Mutational analysis of a minibinder against a CRAL-TRIO domain-containing protein

The target is a CRAL-TRIO domain-containing protein from Geminigeraceae.

Target sequence: MSPIQDKLAAEEECRRTEEEDRWCKIALESLTDAQREKFAADPLDVLMIVRGFWGESDRRKAICDAIKMIADWRDKVGFYKFFDCHIQDDKNFHAWWPEKMYGHDKWGHFIQGVRAGEVDTDSLMTLSDEALESLQGQKMSAYQIYKHEWMMQNGSQRYKHTLCVDLTNMSMNMLRGKKRQVLQKIFHIGSTYYPESMWKIYLVNSPLIFRAIWAIIKPWLHPVTLSKIQIIGSAKEAIKKMNEEGIPIEAIPDWMGELVRVDSPASLTCGQEGNTQGCPPTTTSPRSSRGEEDSACCNSSEPSLIFPFS

Starting binder sequence: MRRFYFLSFSSSSLLFFLLPYFSEEEQEEFLRLYELYRSGKLDSSDRKKFSSLIFKFIEKKFFP

Co-folded model of the target and the binder:
């Protein structure tokens, strides 16, 4: 895929083809009248589902089953009332799974950052499945509100977003016992009920044990979501890759510079005094291969089945 | 101007859910803008102000 085709695809996320319009109509017709009215209020919701299940072998069954399942889930959890009142434990939940928004890439996708070592899985285990559904669902819906308002304010046609995950200090302990079930539930909520939400996912600074961890997590994710995941061993390489893929330096998570300093032999040599905030880690790094990395990122066909990874 | 379903707040939800994240001046501005938003009279300049307050709420609540 050429860089021009990548840009055009990214710029046209909200634009439907005639075939997509037909499948959006098919999906809506499979719903009850009450549910159809709610989905018809936001045509992007239907489009995201059609695209998320486009590549399944029985496309009609996959799309219609998916929109029915999502509609039923929305009714069950009170999706349309997520912002009418506070959900119990919402302040605690956001403290136990801290995230930040760092800015936008050159096309308008916002950059979400999570540091895996800051997630408090012990505390998350105290939440019921019903609480996790409501809390994670509210958060994922807040992402959608943010993206929609960004589109309205900037004229952007971007409804997807990018996730960057710091894997530093991940251990098998985070997957022991009930912690595994809690993490699996949170990933499931995002991947099942918020399809086609992800543009790219960067997993950065993986520890040696990450292969074993990844083998456990990988089956929780839909194949199309997996196609958007890039596992990058060093923060230096991640900064370069992210910048080459349209993320300006100021939108790259600030902890990435910290990781470069810790991992670099030159950083270790200057560590006692070179640990100042005024020392940008990548200012002298030339952009290499201006268009080469985009081929790997361009395997997202528009009918891709995308499960969002929160 | 297209209204997304996610922003169909009731009046009481608006007062109790969003406003505590705003200063007194921002609360007054948000209430004015929300009434224009609900009535479909939000022009492009006021739209930018409205969206900026929504961004602030989301960042403060979900990305502390």

All structures and outcomes here are computational predictions, and none is an experimental measurement.

The first mutant of the binder, R47E/F62E, is predicted to be strongly deleterious. In the starting design, R47 of helix 3 forms a salt bridge with target E149, while F62 lies against target F83, H94, Q138, K139 and A142. The mutant cannot be placed reliably. One glutamate may repel E149 and the other may bury a charge where a ring belongs, but their effects cannot be separated. The starting design remains the incumbent, the best design so far.

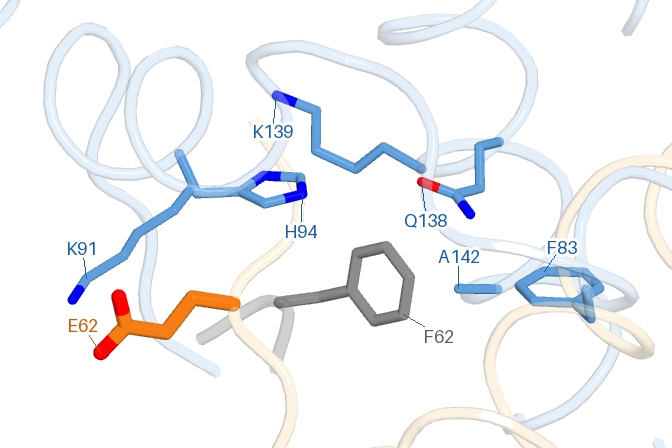
F62E overlaid on the earlier pose near target F83, H94, Q138, K139 and A142, with the old side chain gray, the new one orange and target residues blue. These views use one predicted model apiece and draw its polar contacts as dashes; the text follows the consensus of the predictions, so the two can differ.

I58V, also in helix 3, is predicted to be neutral and is not retained. Isoleucine touches target I145 and Y146, whereas the shorter valine keeps only Y146. Binder S13 also loses its hydrogen bond to the backbone of target D84, apparently at little cost.

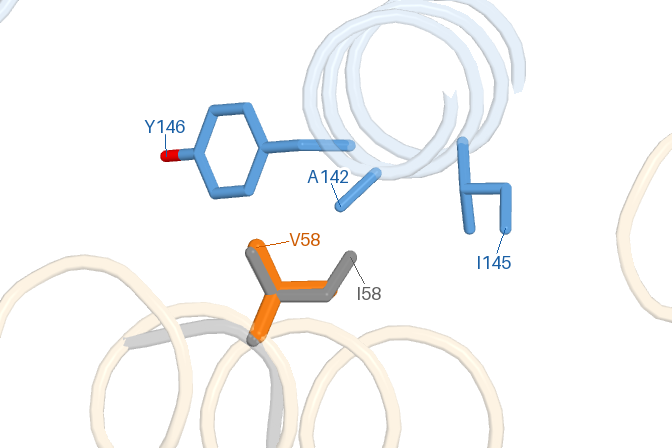
I58V beside target A142, I145 and Y146.

F4Y/K48R is level with the incumbent by the score, and is set aside. In the N-terminal loop, tyrosine preserves the contact of F4 with target H148, reaches target D42 and D45, and hydrogen-bonds to D42 through its backbone. Losses at neighbouring binder residues may offset these gains. Either side chain at position 48 only grazes target Q153.

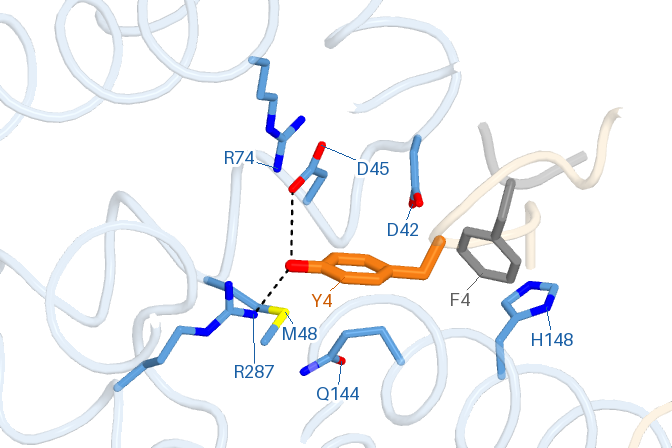
F4Y near target D42, D45 and H148, with the old binder overlaid on the new pose.

Y5W/F9Y/F55H/P64K is predicted to be deleterious. In the incumbent, loop residues Y5 and F9 meet target Y80 and F83 respectively, F55 in helix 3 rests against target Y146, E149, W150 and Q153, and the terminal P64 makes only marginal contact. Bulkier or more polar rings may fit these sites poorly, but the mutant has no dependable pose and no single mutation can be blamed.

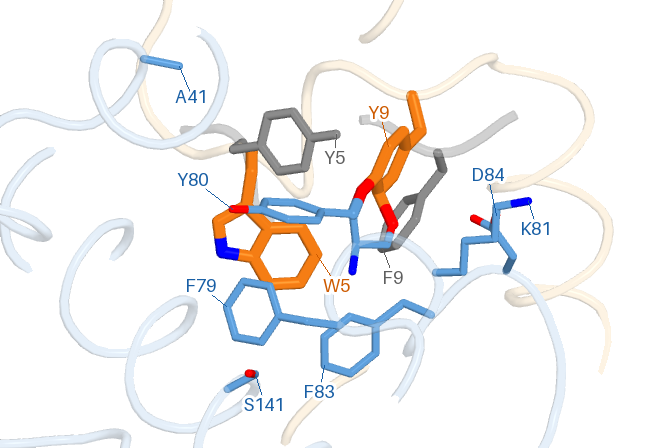
Y5W and F9Y near target F79, Y80, F83 and D84.

For L7I the prediction is neutral, and the incumbent stands. L7 has no persistent partner, whereas isoleucine reaches target I145 and E149. Meanwhile binder F6 leaves I145 and binder Y5 trades target Y80 for H148, so the loop seems to redistribute its contacts without net benefit.

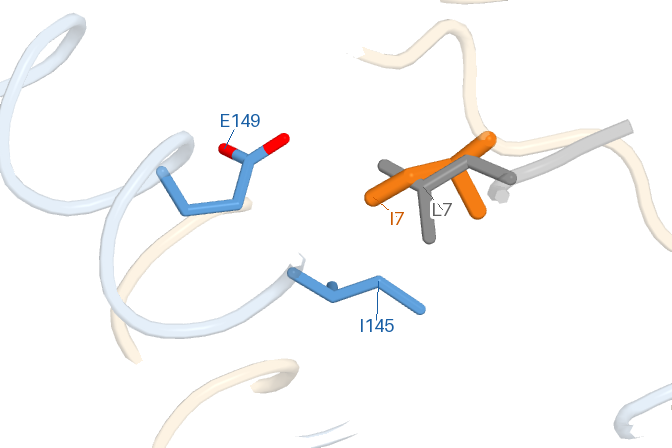
L7I beside target I145 and E149.

F6N/L7N is also predicted to be neutral and is not kept. The contact of F6 with target I145 disappears, N6 merely brushes target A41, and N7 remains unengaged. The pose shifts, bringing binder L14 against target F83. Tolerance of these polar replacements suggests that this part of the loop is not an essential hydrophobic anchor.

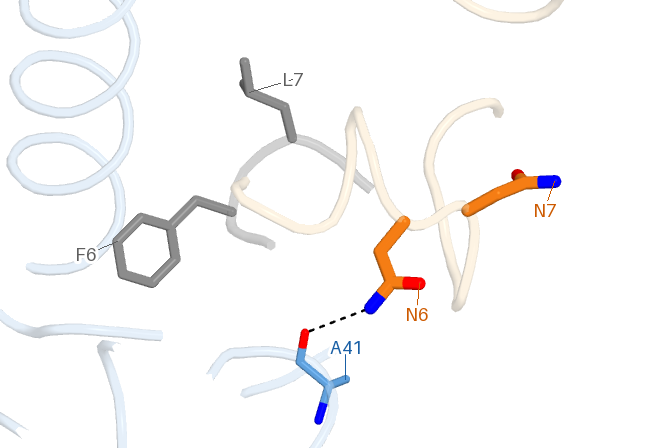
F6N and L7N near target A41, with the old binder overlaid on the new pose.

P20E/F55Q is superior by the score and becomes the incumbent. P20 in helix 1 has no stable contact, but glutamate forms a hydrogen bond with target H86 and a salt bridge with target K91. Q55 keeps the former ring's contacts with target Y146, E149 and W150, and hydrogen-bonds to the E149 backbone and to target Q153. These polar interactions plausibly outweigh losses at binder F9 and S13, although neither mutation is tested alone.

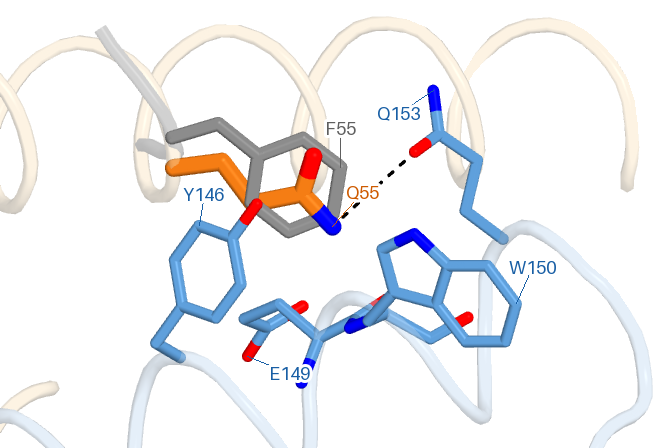
F55Q among target Y146, E149, W150 and Q153.

P64V is far inferior by the score. The C-terminal proline only skims target K100, yet its replacement leaves the binder without a reliable placement. So slight a contact does not explain so large an effect.

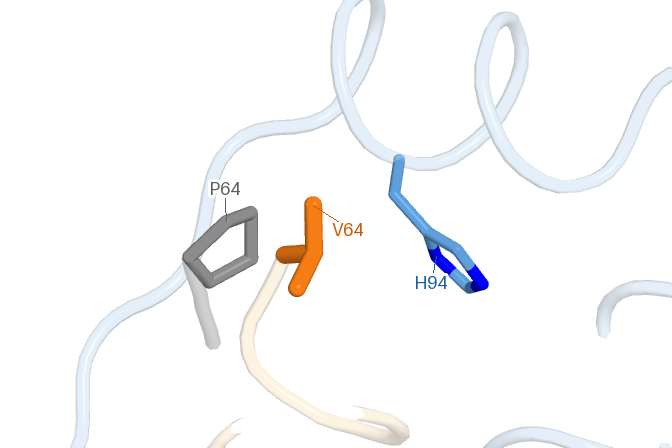
P64V overlaid on the earlier pose, with target H94.

R3L/F4R/E59K/P64S is predicted to be beneficial, and all four mutations are carried forward. R3 gives up a salt bridge with target D42 and a hydrogen bond to target H148, and leucine instead leans on target E149. Position 4 is scarcely engaged before or after. In helix 3, K59 loses the glutamate's hydrogen bond to target Y146 but still touches that residue and reaches target M101, perhaps through its long aliphatic stem. S64 forms a backbone-to-backbone hydrogen bond with target E99. Binder R2 and S52 also gain hydrogen bonds, so the benefit belongs to the set as a whole.

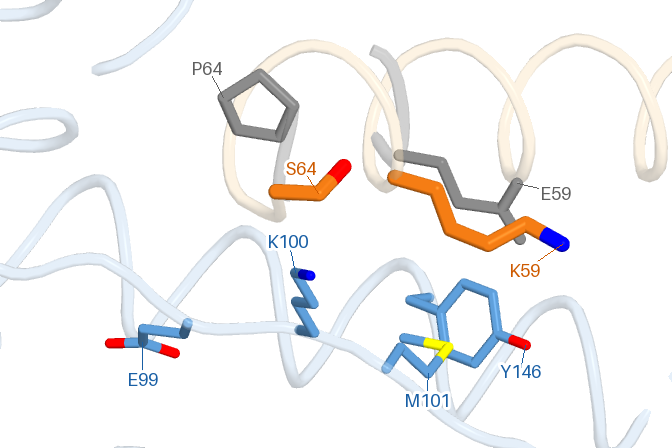
E59K and P64S near target E99, K100, M101 and Y146.

The score places L14F/I58V above the incumbent, which it replaces. F14 in helix 1 meets target F83 and D84 just as leucine does, and binder F17 gains contact with target H86. V58 retains target A142 and Y146 but loses I145. Because I58V alone is neutral in the starting design, fuller aromatic packing against F83 is an attractive explanation, though the background has since changed.

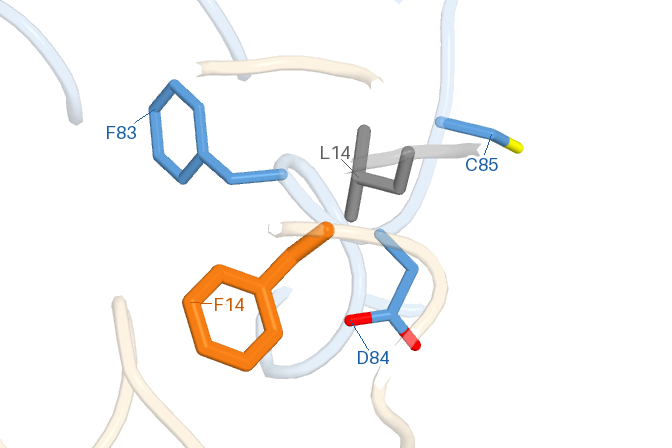
L14F beside target F83, D84 and C85.

S11V, in helix 1, is predicted to be deleterious. Serine lightly touches target D84, whereas valine finds no lasting partner, although binder F9 gains contacts with target F83 and D84. The contacts offer no clear cause; a β-branched residue may suit the start of this helix less well.

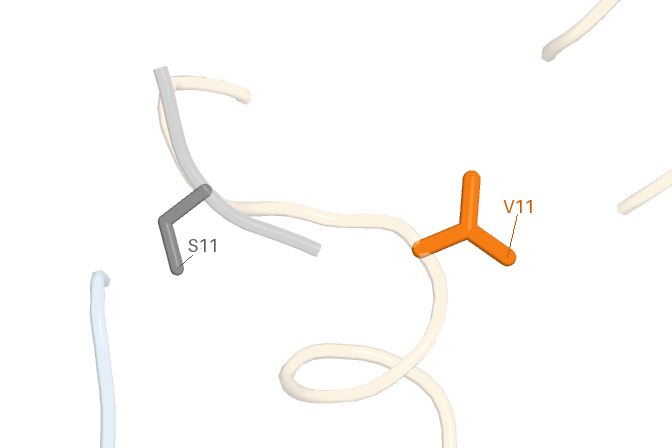
S11V with the old binder overlaid on the new pose and no target residue close enough to draw.

Y5F/F6Q/F57Y/F63Q is markedly inferior by the score. In the incumbent, Y5 touches target Y80, F6 touches target F83 and I145, and F57 has no consistent partner. F63, in the C-terminal loop, nestles among target E99, K100, M101, F110 and Y143. The mutant yields no trustworthy pose. Removing the ring from this partly aromatic site is a likely cause, since position 6 tolerates asparagine in the starting design, but F63Q is never isolated.

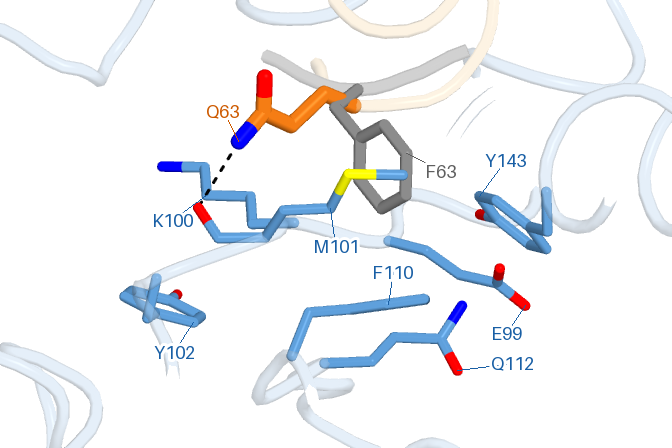
F63Q among target E99, K100, M101, F110 and Y143.

R47N is predicted to be beneficial and gives the new incumbent. The arginine's salt bridge to target E149 is lost, and asparagine only grazes target M152. The pose shifts, however, and binder R4 takes over the bridge while also contacting M152. Binder Y5 gains target D42 and leaves Y80, and binder L3 and F6 lose contacts. Shortening residue 47 may thus free E149 for a better-placed arginine.

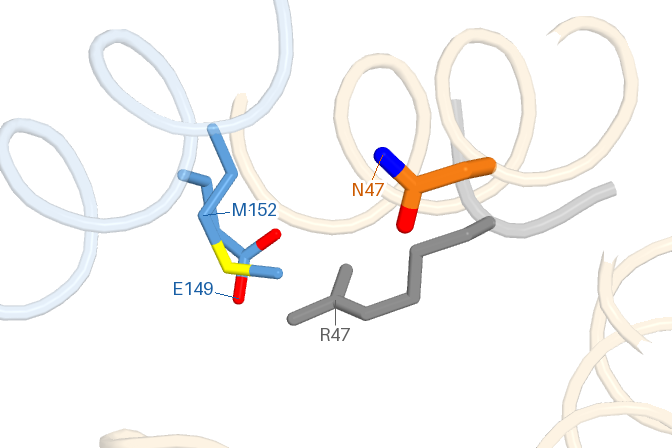
R47N near target E149 and M152.

With S12P, the design is inferior by the score. Neither residue engages the target steadily, but the pose moves: binder Y5 loses target Q144, I145 and H148, while binder M1 gains contacts in that region. Proline may constrain the beginning of helix 1 and so redirect the preceding loop.

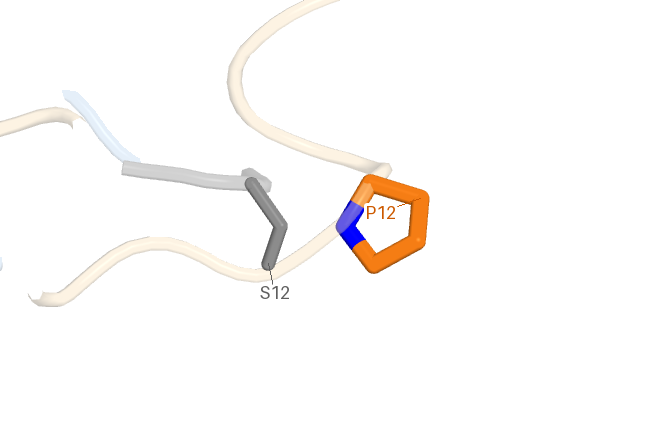
S12P, with no target residue close enough to draw.

S13Y is predicted to be strongly deleterious. The small serine in helix 1 fits against target D84, which tyrosine hardly contacts. The binder shifts, its Y5 abandoning target Q144, I145 and H148 for Y80, and its F6 moving onto target F79 and Y80. The ring is probably too large for the close approach that serine allows.

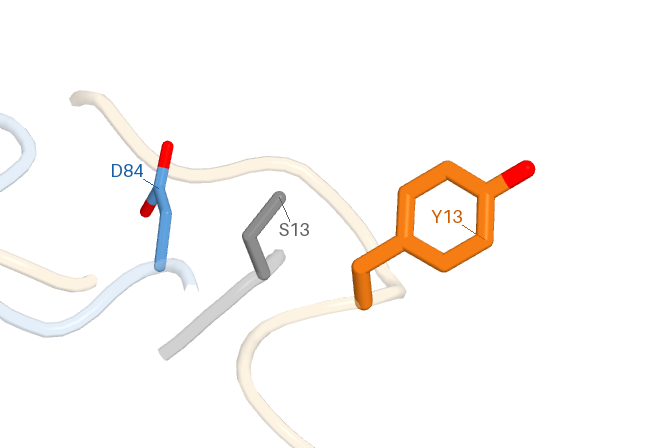
S13Y beside target D84.

The best design overall is therefore the incumbent established by R47N. It carries R3L/F4R/L14F/P20E/R47N/F55Q/I58V/E59K/P64S, is far superior to the starting design by the score, and has a confidently predicted interface.

Final binder sequence: MRLRYFLSFSSSSFLFFLLEYFSEEEQEEFLRLYELYRSGKLDSSDNKKFSSLIQKFVKKKFFS

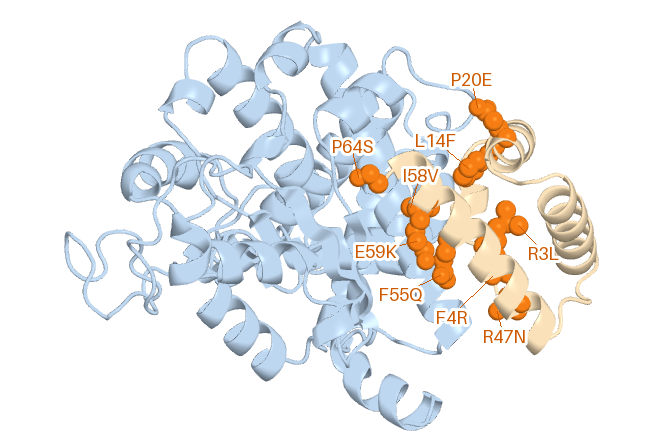
The final complex, with the target pale blue, the binder pale orange and side chains that differ from the start shown as orange spheres.

Against this target, the predictions favor aromatic anchors bordered by polar contacts. Binder F62 occupies the site formed by target F83, H94, Q138, K139 and A142, and binder F63 the site around target M101, F110 and Y143. Binder F9, F14 and F17 gather around target F83, while binder Y5 covers target Q144, I145 and H148. Against target Y146, binder position 58 accepts valine or isoleucine, alongside the longer Q55 and K59. At the margins, the favored binder offers glutamate at 20 to target H86, hydrogen-bonding side chains at 51, 52 and 55 to target E149 and Q153, and a terminal serine to target E99. It also pairs an arginine with E149, preferably from position 4 with asparagine at 47.

The predictions disfavor valine at binder positions 11 and 64, proline at 12 and a bulky ring at 13, all of which are serine in the best design. They also argue against charged or polar replacements for F62 and F63, and against an acidic residue facing target E149, although that evidence comes only from combined mutations.